The target is a 3'-5' exonuclease domain-containing protein from Mesangiospermae, or possibly one domain of it: MFRQPSSTSSNVSSKYNVQFSGVVIETTVTNKGSTAEDWVIEIRTLHNGRRIILGLDCEWRCPDKWGYLNKVATLQLCVDNKCLIIQMVYMDYFPQSLKDFLNDPNVTCVGVEVNDDVSRIRNEYGLSCSSTADIRELASRSYSLDAIFMYKPKPGLKDLALLVAGLDMEKPRYVVKSDWQAAVLDHEQIRYACIDAYASHRIGRKLLGLGN

The starting binder is a nanobody, numbered sequentially along its chain: EVQLLESGGGLVQPGGSLRLSCAASGFTLSDYSMSWVRQAPGKGPEWVSGIIAKRGLIYYARSVKGRFTISRDNSKNTLYLQMNSLRAEDTAVYYCARGDEPLGGIPLVGHFPYRGQGTLVTVSS

Computed backbone of the complex, before any changes:
């Protein structure tokens, strides 16, 4: 970790207001365990023991055509209008409070094929999630996805976000294929990663229905 | 007060047609995603068709695609379901359902608190 005399947002935790679909998502980008811990404490305080539906998504640097898959570079967590983007490769440590949060049976991690993401962060960083729900699987119980997306046997997050939550996501290819392992994420990367986790949270919240 | 009033149900022979109407009041229909959901006697609810408020995209269940047409008339604040080539398995109470929030997604099957009383469609010889 480099010491930078003139900038805190490029080398330390930063907060951003991501505007999407008529809401503002408070987004914290960090490579510090203490900031991740503060975020978890804030979420638990706001939820006061209630069930938490945690939108979870990952990004990584595009692999070479001959190489193996690069490690997960960012982990995005979203509850309500609050998002945490962890720059995994540059974290100083993973706090016990974050580990306990992900392993809390009262916290359900949701996303499209979320178990793949969970397996990766477990294998690559030792982080486990105890409760997961695949939002494509959940959506298939409520909708005729094969009739709706008849040319897409596996509709993606963008498709499900529009159908289930009315969220119109953009997935620009140059951001998708951007360098997620860069020491400083640009505003488009932060927006993209935030919106993916937020959409997963919104879909999961609706399909799991708090109080169902 | 939000109200949805379904009408247009009745008895029809197989192969026949009906048009269902859903008059909305207390909200602007075009601001919300809307669905038709049906429930046959003794069965769980089945999603039939919907319009997503954002972009106006229309979707159908496989069982009705090509036979049913959802539409809306924003000037009358009314949702429609044109049902053609009706079959016995289309017999059900048909409900008009609104999404929970403006510009939200299509109402979920089994959880649609903003709905009318339903209108009965019976398809029989």
């Amino acid at each position: 970790m480099f010491r930078q005399p003139s900038s805190t947002s490029s080398n330390v935790s930063s907060k951003y207001n991501v505007q999407f679909s008529g809401v503002v998502i408070e987004t914290t980008v960090t490579n510090k365990g203490s900031t991740a811990e503060d975020w978890v404490i804030e979420i638990r305080t706001l939820h006061n023991g209630r069930r938490i539906i945690l939108g979870l998504d990952c990004e990584w640097r595009c692999p070479d055509k001959w190489g193996y898959l690069n490690k997960v570079a960012t982990l995005q967590l979203c509850v309500d209008n609050k998002c945490l983007i962890i720059q995994m490769v540059y974290m100083d440590y993973f706090p016990q409070s974050l580990k306990d949060f992900l392993n809390d049976p009262n916290v359900t991690c949701v996303g499209v094929e979320v178990n793949d993401d969970v397996s990766r962060i477990r294998n690559e960083y030792g982080l486990s999630c105890s409760s997961t729900a695949d939002i494509r699987e959940l959506a298939s119980r409520s909708y005729s996805l094969d009739a709706i997306f008849m040319y897409k046997p596996k509709p993606g997050l963008k498709d499900l976000a529009l159908l289930v939550a009315g969220l119109d996501m953009e997935k620009p290819r140059y951001v998708v294929k951007s360098d997620w392992q860069a020491a400083v994420l640009d505003h488009e990367q932060i927006r993209y990663a935030c919106i993916d986790a937020y959409a997963s949270h919104r879909i999961g919240r609706k399909l799991l229905g708090l109080g169902n | 007060e939000v109200q949805l009033l379904e009408s247009g149900g009745g008895l029809v022979q197989p192969g026949g047609s009906l048009r269902l109407s859903c008059a909305a009041s207390g909200f602007t229909l075009s601001d919300y995603s809307m669905s038709w959901v049906r429930q046959a006697p003794g069965k769980g609810p089945e999603w039939v068709s919907g319009i997503i408020a954002k972009r106006g995209l229309i979707y159908y269940a496989r069982s009705v695609k090509g036979r049913f047409t959802i539409s809306r008339d924003n000037s009358k604040n009314t949702l429609y379901l044109q049902m053609n080539s009706l079959r016995a398995e289309d017999t059900a109470v048909y409900y008009c359902a609104r999404g929970d929030e403006p510009l939200g997604g299509i109402p979920l099957v089994g959880h649609f608190p903003y709905r009318g009383q339903g209108t009965l469609v019976t398809v029989s010889s």

All structures and binding effects described here are computed predictions, and none has been measured.

The first candidate changes L to G at position 103 and G to R at position 105, both in the binder's CDR3 loop. The result is a large predicted loss. Originally, L103 grazes target A165 and G166, and G105 lies lightly against target L162 through G166 and K206. The variant cannot be placed reliably. Arginine may need more room than glycine leaves, but either substitution could be responsible.

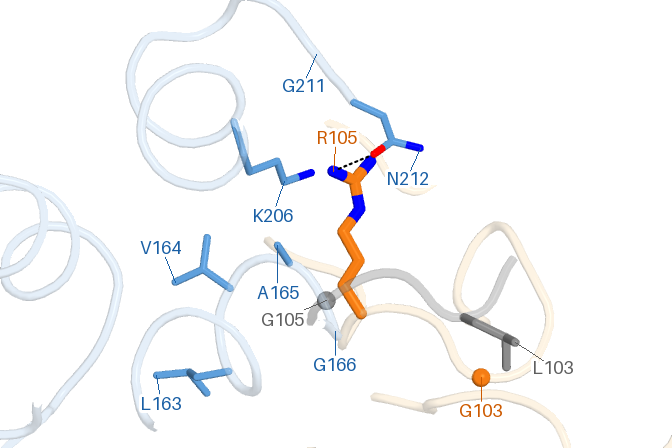
L to G at position 103 and G to R at position 105, with old side chains gray, new ones orange, and target residues, including L163, G166 and K206, blue. These views use one predicted model apiece and draw its polar contacts as dashes; the text goes by what most predictions agree on, which may be fewer bonds.

With the start still the baseline, L to N at position 108 in CDR3 makes little predicted difference. Leucine packs against target Y143, K206 and L207, whereas the polar asparagine meets S142 and Y143. A new salt bridge from binder D100 to target K206 may offset the lost hydrophobic contact. Leucine stays.

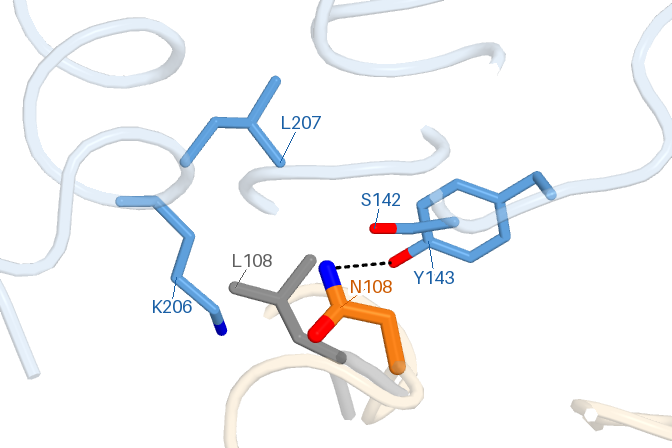
L to N at position 108, with target S142, Y143, K206 and L207.

Changing I to L at position 106 in CDR3 brings a predicted gain and sets a new baseline. Both residues rest against target Y143 and L163, and both hydrogen-bond through their backbone to target Y143, K206 and the L163 backbone. These unchanged contacts do not explain the gain, though leucine, which branches farther from the main chain, may fit more comfortably.

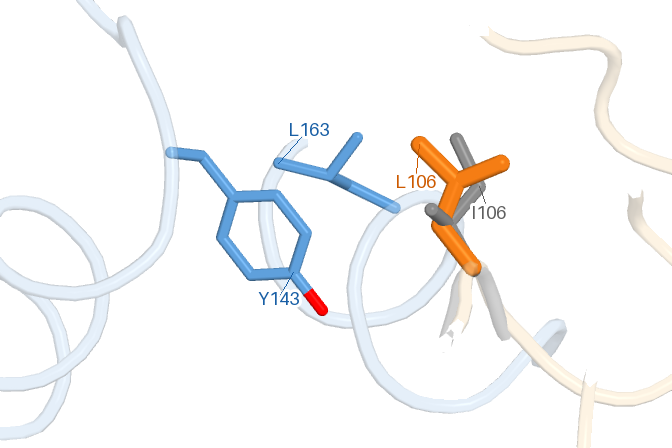
I to L at position 106, with target Y143 and L163.

The next candidate pairs I to L at position 52 in CDR2 with V to P at position 109 in CDR3. It is superior by the score, and both substitutions carry forward. Residue 52 keeps its contact with target L162 but leaves L163, while proline settles against target S142, which valine only brushed. Binder K54 trades contact with target D168 for a hydrogen bond to the G166 backbone. Proline may also steady the loop, but neither substitution can be credited alone.

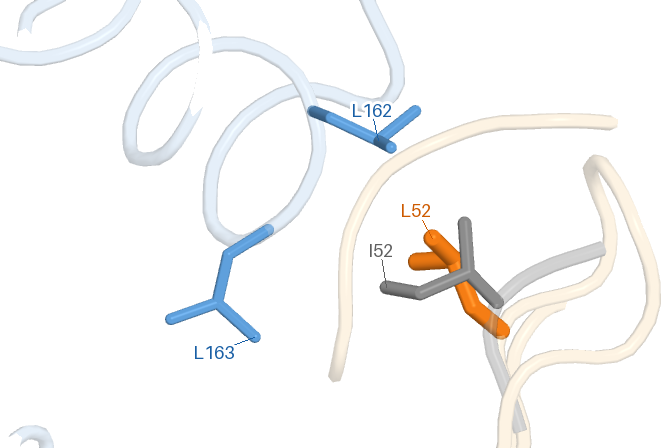
I to L at position 52, with target L162 and L163.

G to F at position 105 gives a large predicted loss. Glycine's light contact with target L162 through G166 and K206 gives way to an uncertain binding geometry. Because this substitution stands alone, it suggests that the loop lies too close to the target here to admit a ring, or needs glycine's backbone freedom.

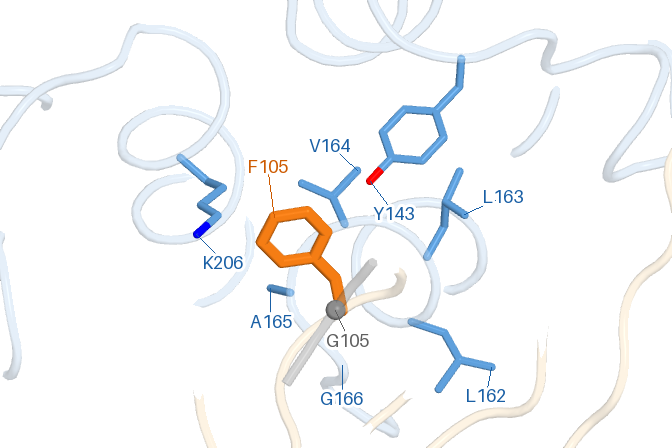
G to F at position 105, with target Y143, L162 through G166 and K206.

Combining G to F at position 104 with P to Y at position 109 is far inferior by the score. In the baseline, these CDR3 residues sit beside target A165 and G166 and against target S142, respectively. With both aromatic rings present, no dependable complex emerges. Added bulk or an altered loop shape at either site could be the cause.

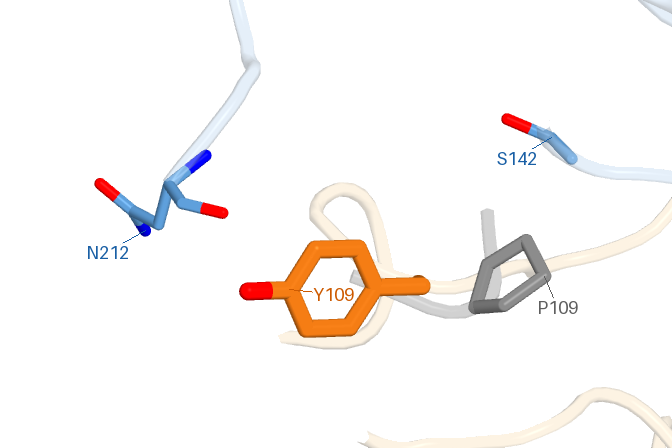
P to Y at position 109, overlaid on the earlier design's pose, with target S142 and N212.

Returning L to I at position 52 while changing G to L at position 105 produces a large predicted loss. The contacts of L52 with target L162, and of G105 along the stretch that begins there, can no longer be assessed because the placement is uncertain. Earlier designs accommodate I52, so leucine at 105 is the likelier cause.

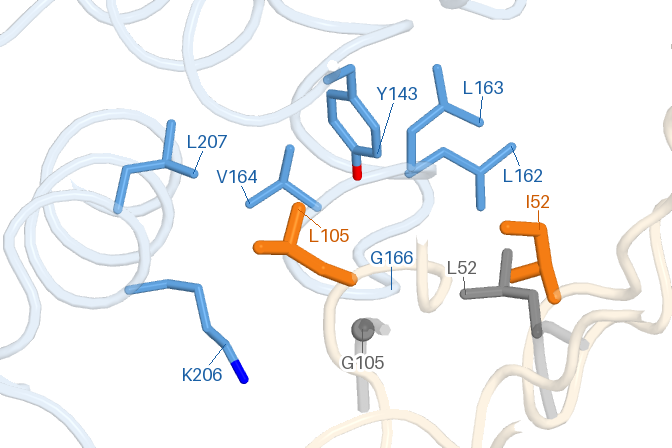
L to I at position 52 and G to L at position 105, with target residues including Y143, L162, L163 and K206.

L to I at position 57 in CDR2 comes out about level by the score, so the baseline stands. Either side chain only skims target L162, and moving a branch probably matters little at such a marginal contact.

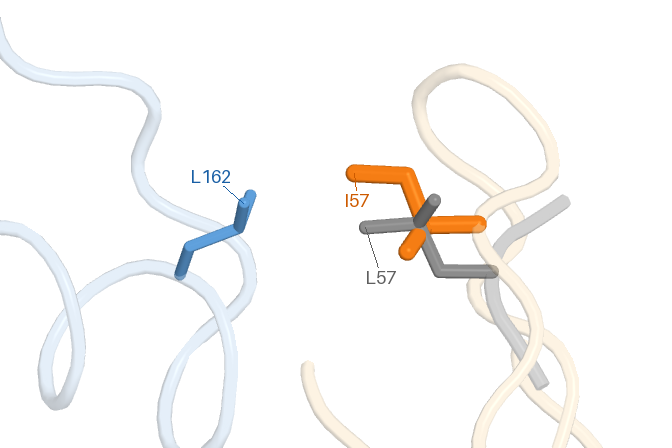
L to I at position 57, with target L162.

A candidate with G to P at position 105 is far inferior by the score. Where glycine runs alongside target L162 through G166, proline yields no trustworthy arrangement. Proline is compact, but its ring restricts the backbone and removes the amide hydrogen, so loop conformation may matter here as well as space.

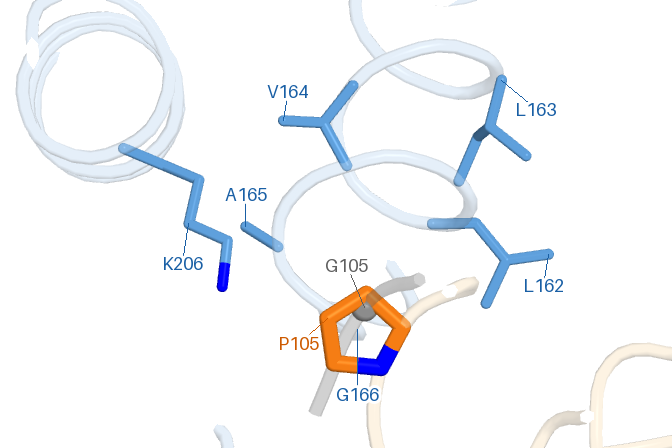
G to P at position 105, with target L162 through G166 and K206.

Y to H at position 59 in CDR2, together with G to R at position 105, leads to a large predicted loss. Baseline Y59 lies against the hydrophobic target residues I148 and L163, while the variant has no reliable placement. The more polar histidine may suit that patch less well, but the other results at 105 suggest that losing glycine is explanation enough.

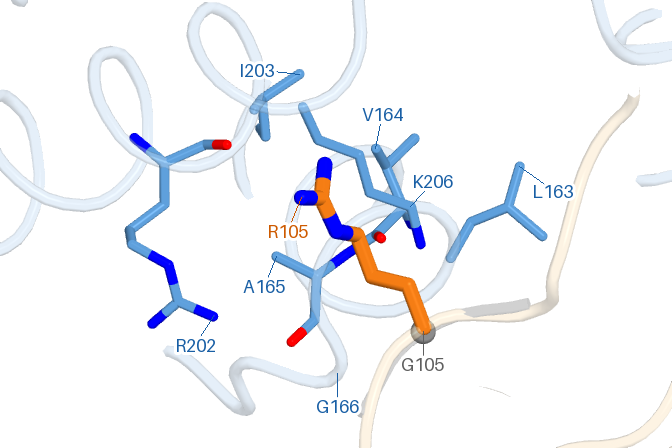
G to R at position 105, overlaid on the earlier design's pose, with target L163 through G166, R202, I203 and K206.

G to L at position 104 is a predicted loss. Glycine lightly touches target A165 and G166, whereas leucine reaches target N212. Binder W47 gains contact with target Y143, and binder R62 and G105 gain backbone hydrogen bonds to target S144 and K206, respectively. However, the salt bridge between binder E101 and target R202 disappears, which may outweigh those additions.

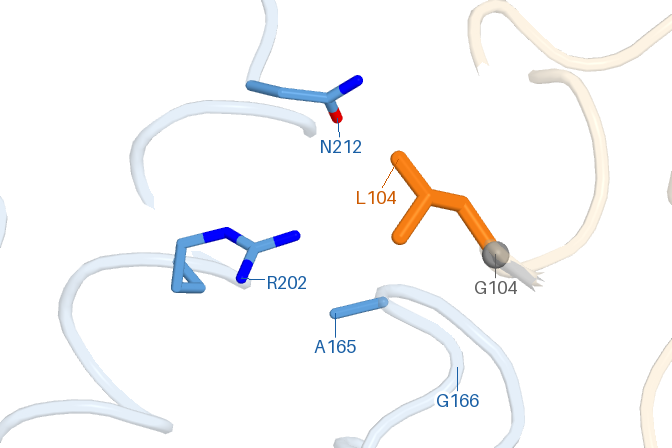
G to L at position 104, with target A165, G166, R202 and N212.

Substituting L to N at position 57 leaves predicted binding essentially unchanged and is not carried forward. Asparagine grazes target L162 just as leucine does, so this position seems not to require a hydrophobic residue. Binder K54 loses its hydrogen bond to the target G166 backbone at no evident cost.

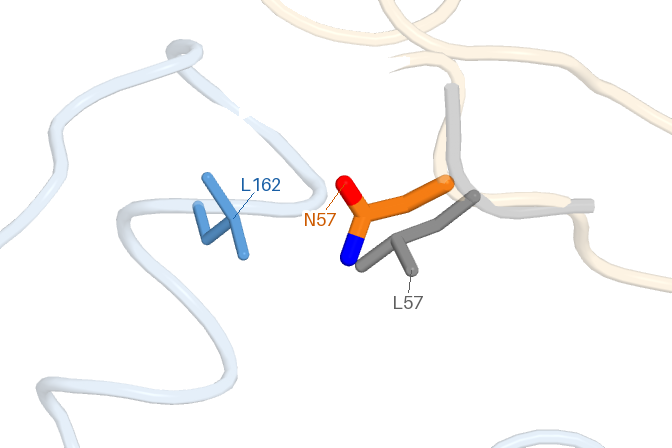
L to N at position 57, with target L162.

Together, G to K at position 104 and H to F at position 111 give a large predicted loss. In place of glycine's light touch on target A165 and G166, lysine brings a positive charge near the likewise positive target R202. Binder E101 again loses its salt bridge, although binder W47 gains contact with target Y143. Repulsion is a plausible cause. Residue 111 in CDR3 makes no consistent target contact in either form, but an effect on the loop cannot be excluded.

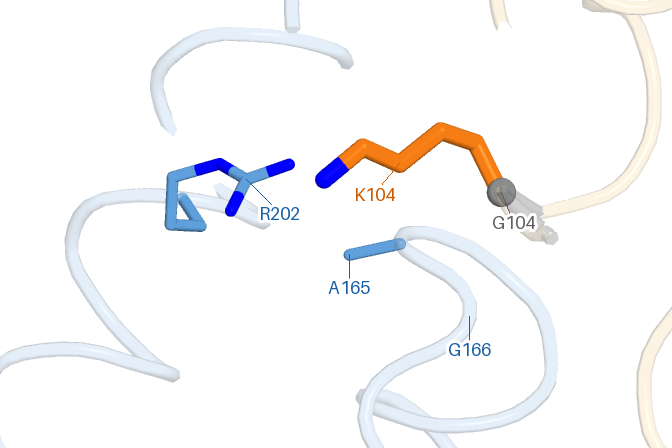
G to K at position 104, with target A165, G166 and R202.

L to Y at position 108 is superior by the score and joins the baseline. Leucine at this stage contacts target Y143 and K206. Tyrosine keeps both, extends to S142 and L207, and hydrogen-bonds to the K206 backbone. Its broad ring and polar tip probably suit this mixed surface, offering a reach that asparagine lacks. Elsewhere, binder W47 shifts from target I148 to Y143, binder K54 settles against target G166, and binder P109 no longer presses on target S142.

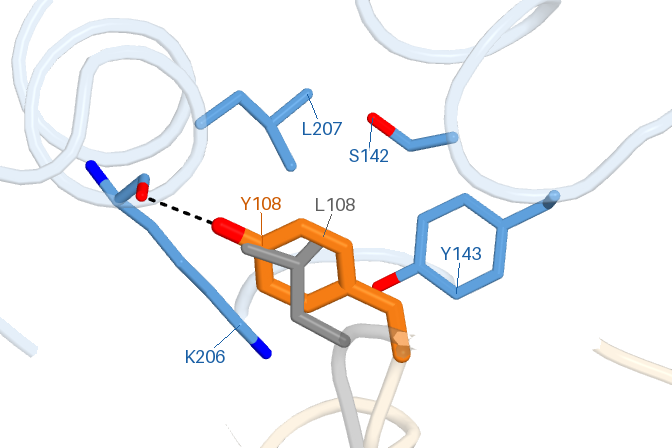
L to Y at position 108, with target S142, Y143, K206 and L207.

Shortening two CDR3 side chains, E to D at position 101 and L to V at position 106, results in a large predicted loss. In the baseline, E101 pairs with target R202, and L106 rests on target L163 while making its backbone hydrogen bonds. The variant cannot be positioned with confidence. Aspartate may fall short of the arginine, or valine may fit poorly, and this candidate cannot separate the two.

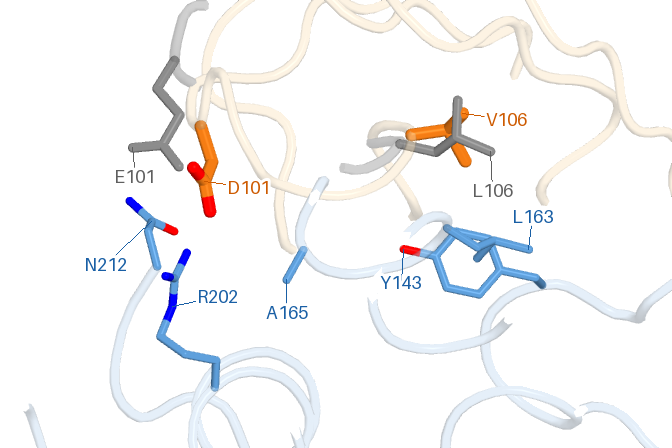
E to D at position 101 and L to V at position 106, overlaid on the earlier design's pose, with target residues including Y143, L163 and R202.

The best design overall carries L52, L106, Y108 and P109, and is far superior to the start by the score, with a confidently modelled interface. Its sequence is: EVQLLESGGGLVQPGGSLRLSCAASGFTLSDYSMSWVRQAPGKGPEWVSGILAKRGLIYYARSVKGRFTISRDNSKNTLYLQMNSLRAEDTAVYYCARGDEPLGGLPYPGHFPYRGQGTLVTVSS

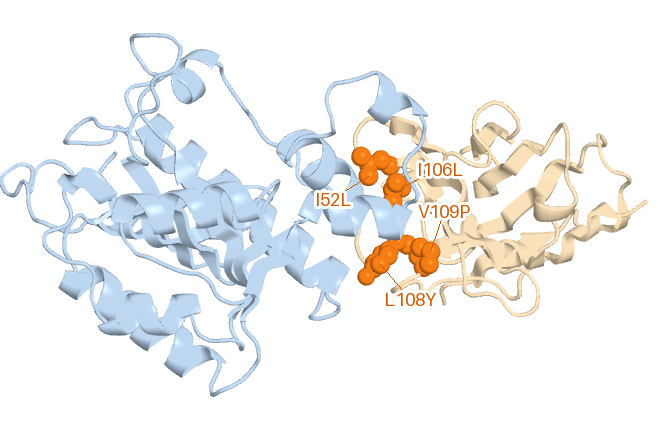
The whole final complex, with the target pale blue, the binder pale orange, and side chains that differ from the start as orange spheres.

For this target, the predictions favor a CDR3 that lies close against the helical surface around target Y143, L163 and K206. They prefer leucine at binder position 106, where the backbone supplies hydrogen bonds, tyrosine at 108 for broad packing and a further hydrogen bond, and glutamate at 101 within reach of target R202. Binder L52 and P109 are favored as a pair. In the final model, support comes from binder W47 on target Y143, binder Y59 on target F149 and L163, and a salt bridge from binder K65 to target D146, though none of these is tested alone. Binder position 57 accepts leucine, isoleucine or asparagine.

The predictions also favor keeping glycine at binder positions 104 and especially 105, light as their contacts are. They argue against any side chain tried at 105, bulk or positive charge at 104, and shortening residues 101 and 106 together.